Tuning an antibody against a bacterial plasmid stabilization protein

The target is a bacterial plasmid stabilization system protein: MNVEVLDEARLDIAEGVAFYDHQSDGAGDYFFERIFDDIDALKDTAGIHETHFGFHRKIASRHPYLIYYRIIGTGVEVVAVLDGRGRPSDIEVVLRRR

The starting binder is an antibody Fv, with heavy-chain and light-chain variable domains: VH: EVQLVESGAEVKKPGSSVKVSCKASGYTFSDYAIHWVRQAPGQGLEWMGGIVPSLGIVYYAQKFQGRVTITADESTSTAYMELSSLRSEDTAVYYCARADIYRSYALDVWGQGTTVTVSS VL: QSALTQPASVSGSLGQSVTISCTGTSSDVRNLRFVSWYQQHPGKAPNLMIYETNRHSGVSNRFSGSKSGNTASLTISGLQAEDEADYYCSSKIKFLNIVFGGGTKLTVL

Modelled complex:
């Protein structure tokens, strides 16, 4: 399957990088690399994750982040990459706009 | 047509600063990172830094840390690179280039280059 | 003393094939990530040719990229006079950060 990261999810990832780099040097790159690995794995694992708010939800392997995606034909679209420590109702609001 | 158009050539004295602009057109500016790459005469390509314009997230090469400032203006789709405390070794062509860092770090569109000459 | 090592020059005859190597030489580029190849003719900006193992739009199928371990390779088959140029590899070293190899001058004989 081809995996696409939609524009708003790209910004979510960059925001996460900035957040972790603010905490310590190099933490942002570690976040990016681990999130990229998790997203790339969807080439082989898309569809196995439970749905939440109408999207499949993958829990990031190394960070308290949630990767929301959908399957469109033979492709995968990552629609959001969000801090899982936020309130579920705030996540739902974000996803409705996606 | 996707384009990056840079500001014109500059002649500068040692110790001064230069600010090069890079105007993007033909694509959604916020979707791509902008990188700055220089090339001294007869030399290879040297990465200076990059920016995610929509968030203002900036990273610099260690060599230029403290002398380079990279900024962007979303409203004009323009990135800027300012290099301070110029020396003769800073004589180079300065390129801007874009990358979709979420698919690849490939610099798929380049500006035409801005020649900066530092001489007394 | 780039973190990516390329041969300073390579040459090949018209119609032949050449391969240009790009090897990571520091811990920062140990397992080459997001590798790209650029062609630069004198006085012009670099042009993207290959990213990872994919050809950029409009690039001839005579150009191909491969990677094994810590070495990426650009292969140009059916050499033509216009292929005479400088070639650079690049790799990601951390978020938003890239490094270039020192460049390889290709001479077509």
């Amino acid at each position: 399957m081809n995996v696409e990261v939609l524009d708003e999810a790209r910004l979510d990832i960059a925001e996460g990088v900035a957040f972790y780099d603010h905490q310590s040097d190099g933490a942002g790159d570690y976040f990016f690399e681990r999130i990229f690995d998790d997203i790339d794995a969807l080439k082989d694992t898309a569809g196995i994750h439970e749905t939440h708010f109408g999207f499949h939800r993958k829990i990031a392997s190394r960070h308290p982040y949630l990767i929301y995606y959908r399957i469109i034909g033979t492709g995968v679209e990552v629609v959001a990459v969000l801090d899982g420590r936020g309130r579920p109702s705030d996540i739902e609001v974000v996803l409705r706009r996606r | 047509e996707v384009q990056l158009v840079e500001s014109g050539a500059e002649v500068k004295k040692p110790g001064s600063s230069v600010k090069v602009s890079c105007k993007a057109s033909g694509y959604t500016f916020s979707d791509y990172a902008i990188h700055w790459v220089r090339q001294a005469p007869g030399q290879g390509l040297e990465w200076m830094g990059g920016i995610v314009p929509s968030l203002g997230i900036v990273y610099y090469a260690q060599k230029f840390q403290g002398r380079v400032t990279i900024t962007a203006d979303e409203s004009t789709s323009t990135a800027y690179m300012e290099l301070s405390s110029l020396r003769s070794e800073d004589t180079a062509v300065y390129y801007c280039a874009r990358a979709d860092i979420y698919r690849s770090y490939a610099l798929d569109v380049w500006g035409q280059g801005t020649t900066v000459t530092v001489s007394s | 003393q780039s973190a990516l090592t390329q041969p300073a020059s390579v040459s090949g005859s018209l119609g032949q094939s050449v391969t240009i190597s790009c090897t990571g030489t520091s811990s920062d580029v140990r397992n080459l990530r997001f590798v790209s190849w650029y062609q630069q003719h004198p006085g012009k900006a670099p042009n993207l040719m290959i990213y990872e193992t994919n050809r950029h739009s409009g690039v001839s199928n005579r150009f191909s990229g491969s990677k094994s371990g810590n070495t990426a390779s650009l292969t140009i088959s059916g050499l033509q006079a216009e292929d005479e140029a400088d070639y650079y590899c690049s790799s990601k070293i951390k978020f938003l950060n890239i490094v270039f190899g020192g460049g390889t001058k290709l001479t077509v004989l």

The site is mostly helical. Target Ile13, Ala14, Val17, Phe32 and Phe36 form a hydrophobic patch, bordered by acidic Glu4, Asp7, Asp21, Asp29, Glu33 and Asp37 and basic Arg10 and Arg34. Residues are numbered sequentially along each chain, not by an antibody scheme. All structures and outcomes here are computed predictions, not measurements. Each variant is built on the current lead and compared with it, beginning with the starting design.

The first variant is light-chain F95L. Phe95, in CDR-L3, rests against target Val17 and Phe32 and makes a backbone hydrogen bond to Asp29. The leucine version is predicted to bind far less tightly than the current lead. It has no reliable placement on the target, so contacts cannot explain the loss, but leucine may cover the patch less well than a ring.

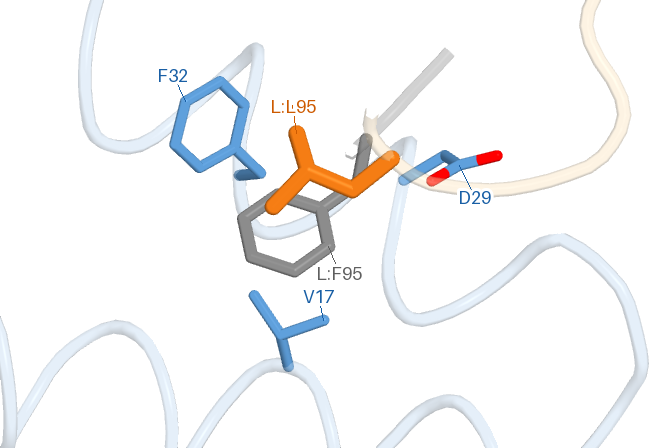
Light-chain F95L, with the old side chain in gray, the new one in orange, and target Val17, Asp29 and Phe32 in blue. These views use one predicted model apiece and draw its polar contacts as dashes; the text goes by what most predictions agree on, which may be fewer bonds.

Next, heavy-chain S30K comes with light-chain F34I. Ser30 only grazes target Leu11, while Phe34 lies against target Phe36. The pair is expected to hurt binding badly. No dependable complex emerges. Losing the aromatic contact is a plausible cause, but either mutation could be responsible.

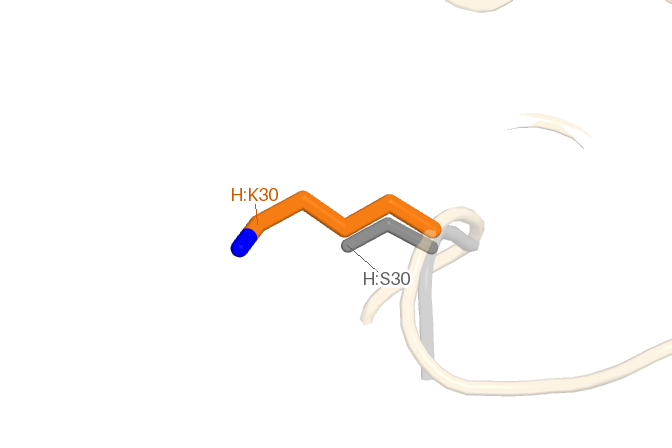
Heavy-chain S30K, laid onto the earlier design's pose, with no target residue near enough to draw.

Heavy-chain D31K reverses the charge of a CDR-H1 aspartate that sits close to target Asp7. The prediction marks it as affinity-enhancing, and it becomes the current lead. Lys31 forms a salt bridge with target Glu4 and touches Arg10, despite their shared charge. Elsewhere, light-chain Phe34 reaches target Phe32, and heavy-chain Ile57 leaves target Ala18. Trading repulsion for attraction at this acidic edge probably outweighs the nearby positive charge.

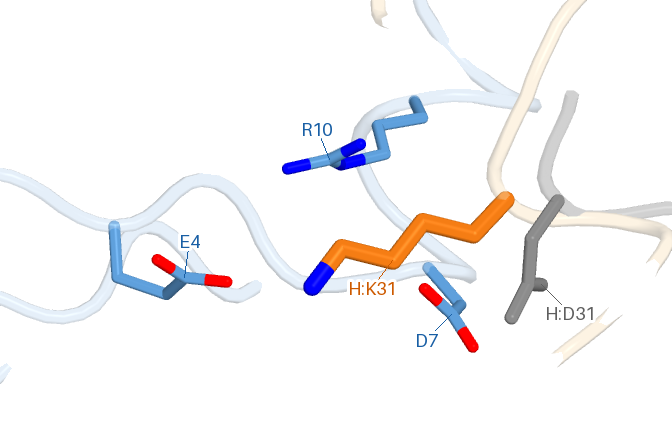
Heavy-chain D31K with target Glu4, Asp7 and Arg10.

Heavy-chain Y105F is paired with light-chain F95D. Both original rings touch target Phe32, and Phe95 also meets target Ala14, Val17 and Asp29. Modelled binding is greatly weakened relative to the current lead. The binder's position is uncertain, but burying an acid in a hydrophobic patch seems costlier than removing a hydroxyl. The two effects are not separated.

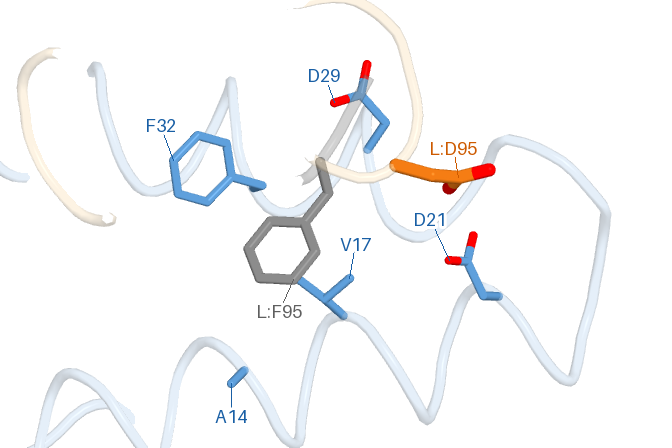
Light-chain F95D, laid onto the earlier pose, with target Ala14, Val17, Asp29 and Phe32.

Another variant combines heavy-chain R103N with light-chain F95Y. Arg103, in CDR-H3, forms a salt bridge with target Glu4 but lies near positive Arg10, while Phe95 sits on the hydrophobic patch. The computed effect is strongly favorable, and both mutations join D31K in the current lead.

Asn103 only brushes target Arg10. Tyr95 keeps target Val17, Phe32 and the backbone bond to Asp29, though not Ala14. In the heavy chain, Lys31 leaves target Arg10 and pairs with Asp7, Ile101 gains target Arg10, Ile57 regains target Ala18, and Leu55 loses target Leu11. Less positive charge crowding Arg10, with a ring retained on the patch, could explain the gain, but neither mutation can be credited alone.

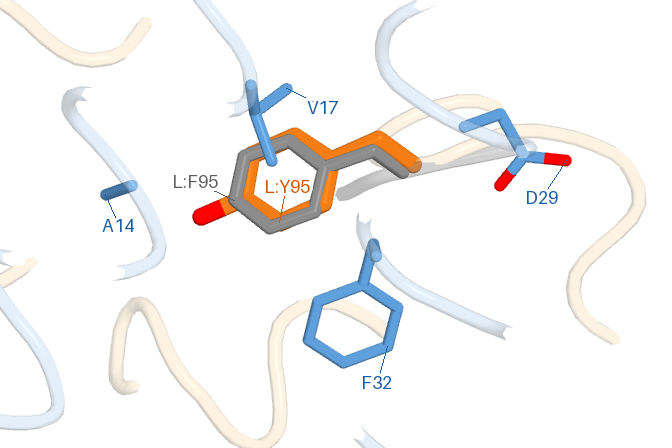
Light-chain F95Y with target Ala14, Val17, Asp29 and Phe32.

Light-chain Y95E replaces the ring now covering target Val17 and Phe32. This binder is expected to hold the target far more weakly than the current lead. Its placement is unresolved, though glutamate probably suits neither the nonpolar surface nor the neighboring target Asp29.

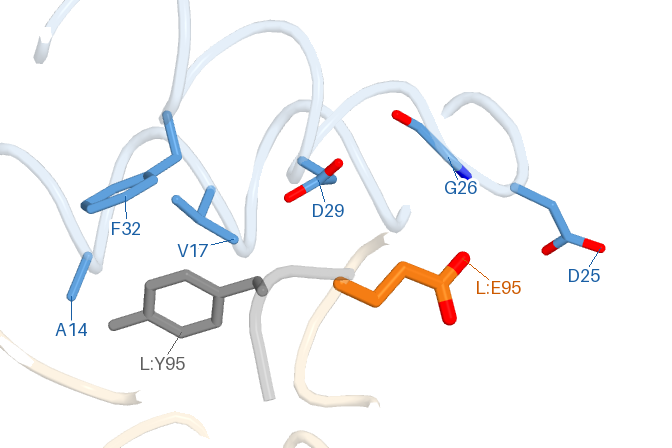
Light-chain Y95E, laid onto the earlier pose, with target Val17, Asp25, Asp29 and Phe32.

Heavy-chain Y102K alters a CDR-H3 tyrosine nestled among target Val5, Arg10, Ile13, Phe32 and Phe36. The change is predicted to hurt binding severely. No trustworthy arrangement results. Lysine likely fills this largely hydrophobic space poorly, and it would bring positive charge toward Arg10.

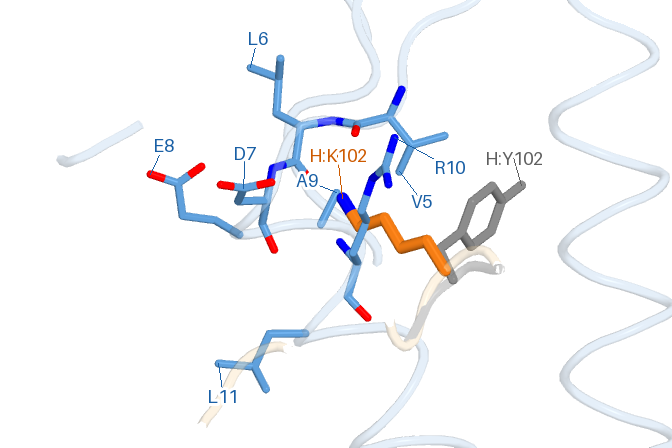
Heavy-chain Y102K, laid onto the earlier pose, with target Val5 through Leu11.

Heavy-chain Y102K is then combined with light-chain Y95F, changing two tyrosines that both touch target Phe32. The combination is modelled as strongly affinity-reducing. The antibody docks differently, with Lys102 meeting target Glu33 and pairing with Asp37 near Arg34, while Phe95 contacts target Val17, Gly28, Asp29 and Phe32. The new salt bridge apparently cannot replace the lost packing. Since Y102K is damaging alone, this says little about Y95F.

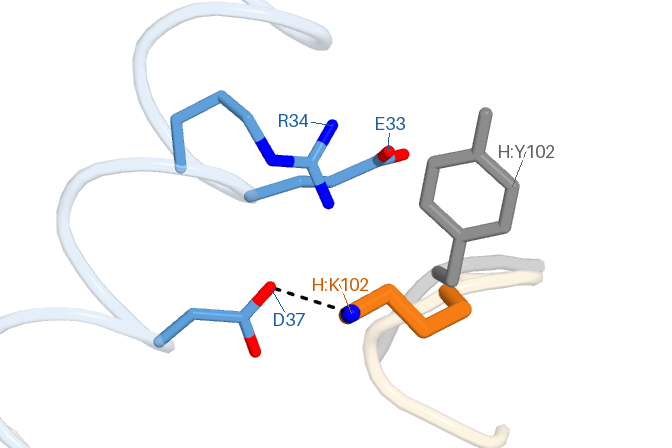
Heavy-chain Y102K, with the old binder laid onto the new pose, beside target Glu33, Arg34 and Asp37.

Heavy-chain Y102R comes with light-chain K92G. Tyr102 occupies the patch, while Lys92 bridges to target Asp29 and Glu33 and leans on Phe32. Predicted binding falls far below that of the current lead. The antibody shifts, Arg102 touches target Asp7, and Gly92 makes no lasting contact. Heavy-chain Lys31 and Leu55 lose target Asp7 and Glu15, respectively. Both the missing ring and the missing salt bridges may contribute.

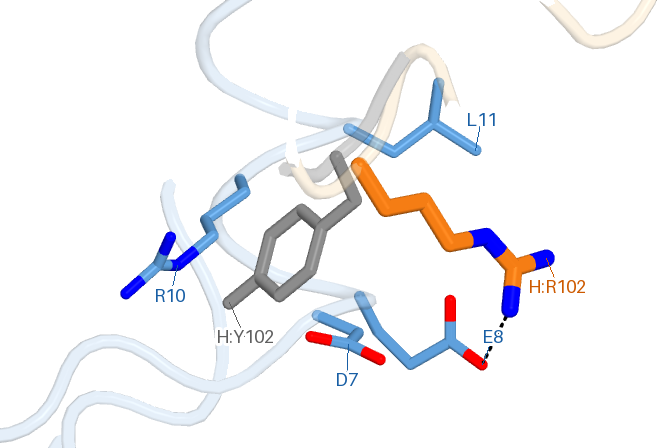
Heavy-chain Y102R, with the old binder laid onto the new pose, beside target Asp7, Glu8, Arg10 and Leu11.

Light-chain I93K and Y95M change two CDR-L3 residues. Ile93 skims target Asp29, and Tyr95 covers target Val17 and Phe32. The computed effect on binding is very unfavorable. There is no clear docking arrangement. Flexible methionine may be a poor substitute for a flat ring, although I93K could share the blame.

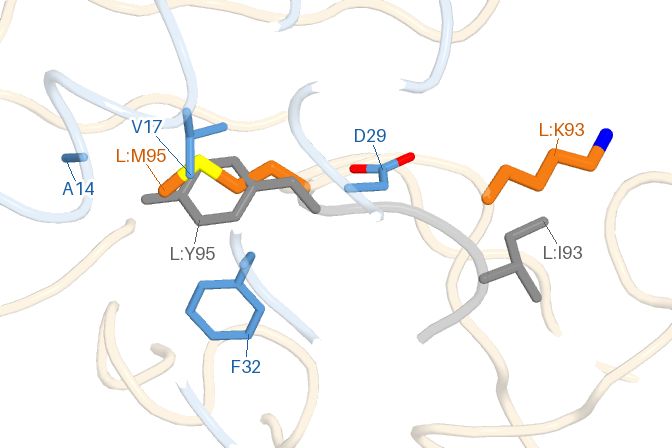
Light-chain Y95M and I93K with target Ala14, Val17, Asp29 and Phe32.

Light-chain Y95V puts a small, branched side chain in place of the ring on target Val17 and Phe32. The variant is predicted to bind much less tightly than the current lead. Its contacts cannot be read reliably, but together with leucine it suggests that hydrophobicity alone is not enough here.

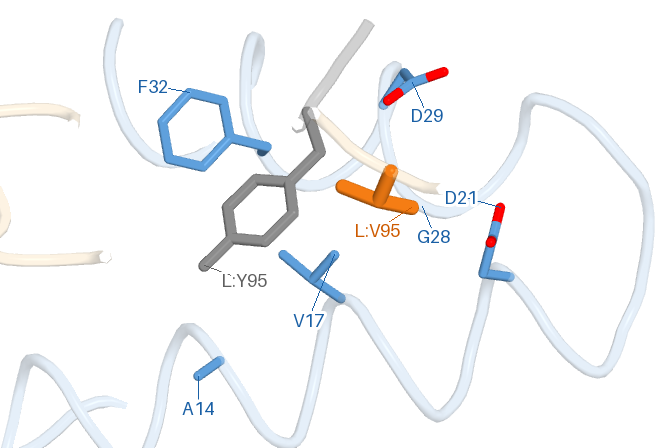
Light-chain Y95V with target Ala14, Val17, Asp29 and Phe32.

Light-chain K94T and Y95K effectively move a lysine one place along the loop. Lys94 has only marginal contact with target Asp29, while Tyr95 bonds to it through the backbone and lies on the patch. The changes are expected to hurt binding greatly. No convincing complex forms. The mutations are not separated, but the result fits a need for a ring at 95, even with an acidic partner nearby.

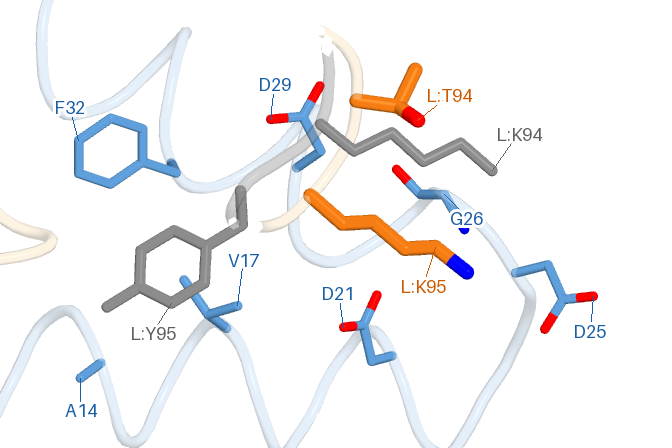
Light-chain Y95K and K94T, laid onto the earlier pose, with target Val17, Asp21, Asp25, Asp29 and Phe32.

Heavy-chain I57F enlarges a CDR-H2 residue that sits against target Val17 and Ala18. It is modelled as sharply affinity-reducing. The antibody adopts another orientation, with Phe57 on target Ile13 and Phe32. The ring may be too bulky for the spot that isoleucine occupies against the helix.

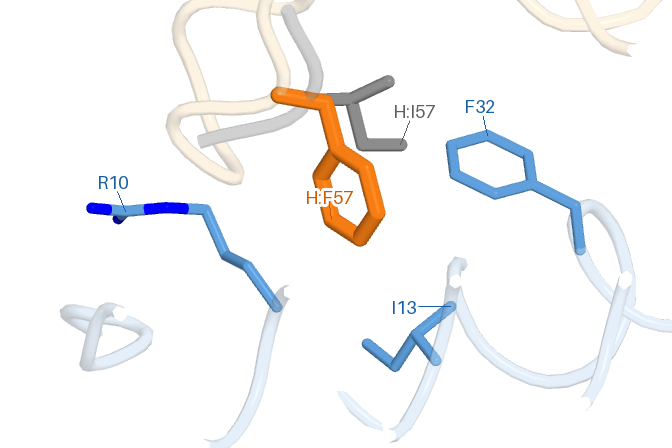
Heavy-chain I57F, with the old binder laid onto the new pose, beside target Arg10, Ile13 and Phe32.

Heavy-chain Y102L puts a smaller hydrophobic residue where tyrosine spans target Val5, Arg10, Ile13, Phe32 and Phe36. Computed binding is much weaker than for the current lead. Leu102 keeps target Val5, Arg10 and Ile13 but misses both phenylalanines, which suggests that reaching those rings is a key part of the tyrosine's role.

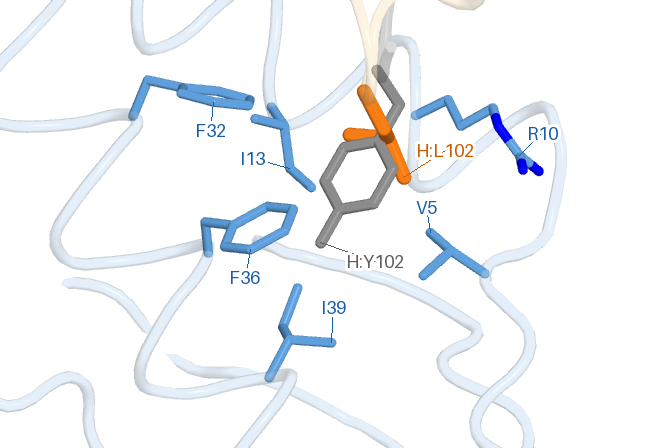
Heavy-chain Y102L with target Val5, Arg10, Ile13, Phe32, Phe36 and Ile39.

Light-chain R33K keeps the charge of a CDR-L1 arginine that pairs with target Glu33 and Asp37, close to Arg34. The predicted effect is unfavorable, though milder than the earlier losses. Lys33 retains target Glu33 and stays near Arg34, but loses Asp37. Arginine's longer reach and broad charged tip probably let it span both acids.

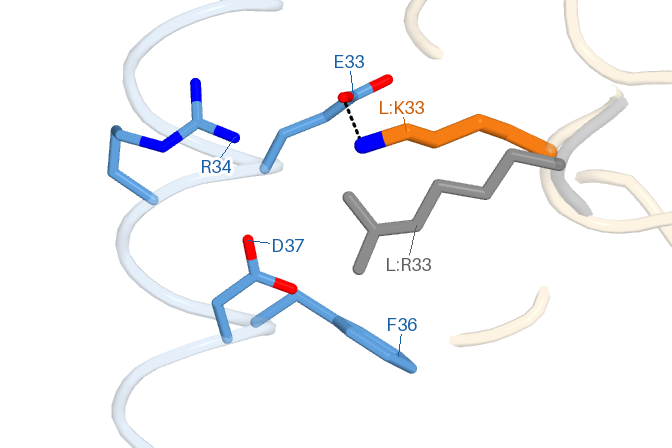
Light-chain R33K with target Glu33, Arg34, Phe36 and Asp37.

Heavy-chain I101P replaces a CDR-H3 residue lying along target Arg10, Leu11 and Ala14. This binder is expected to be far weaker than the current lead. It has no well-defined position on the target. Proline may both remove packing and distort the loop that presents heavy-chain Tyr102.

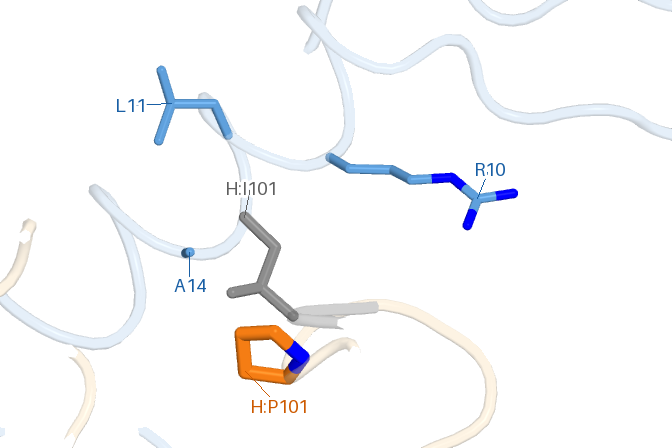
Heavy-chain I101P, laid onto the earlier pose, with target Arg10, Leu11 and Ala14.

The best design overall carries heavy-chain D31K and R103N with light-chain F95Y. It has a confidently modelled interface and is predicted to bind far better than the start: VH: EVQLVESGAEVKKPGSSVKVSCKASGYTFSKYAIHWVRQAPGQGLEWMGGIVPSLGIVYYAQKFQGRVTITADESTSTAYMELSSLRSEDTAVYYCARADIYNSYALDVWGQGTTVTVSS VL: QSALTQPASVSGSLGQSVTISCTGTSSDVRNLRFVSWYQQHPGKAPNLMIYETNRHSGVSNRFSGSKSGNTASLTISGLQAEDEADYYCSSKIKYLNIVFGGGTKLTVL

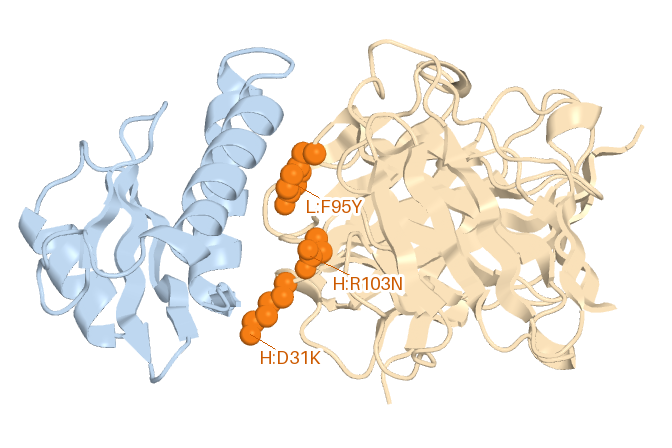
The final complex, with the target in pale blue, the binder in pale orange, and the side chains that differ from the start as orange spheres.

For this target, the predictions favor aromatic rings on the hydrophobic patch around Phe32: tyrosine at heavy-chain 102, and tyrosine or phenylalanine at light-chain 95. Heavy-chain Leu55, Ile57 and Ile101 add aliphatic packing along the helix, and light-chain Phe34 meets target Phe36.

Around that core, they favor complementary polar side chains. Heavy-chain Lys31 pairs with target Asp7, heavy-chain Asp100 with target Arg10, and heavy-chain Tyr59 hydrogen-bonds to target Asp21. Light-chain Arg33 spans target Glu33 and Asp37, while light-chain Lys92 spans target Asp29 and Glu33. The predictions argue against charged or aliphatic replacements for the two central rings, a bulky ring at heavy-chain 57, proline at heavy-chain 101, lysine at light-chain 33 and, more tentatively, crowding positive charge around target Arg10.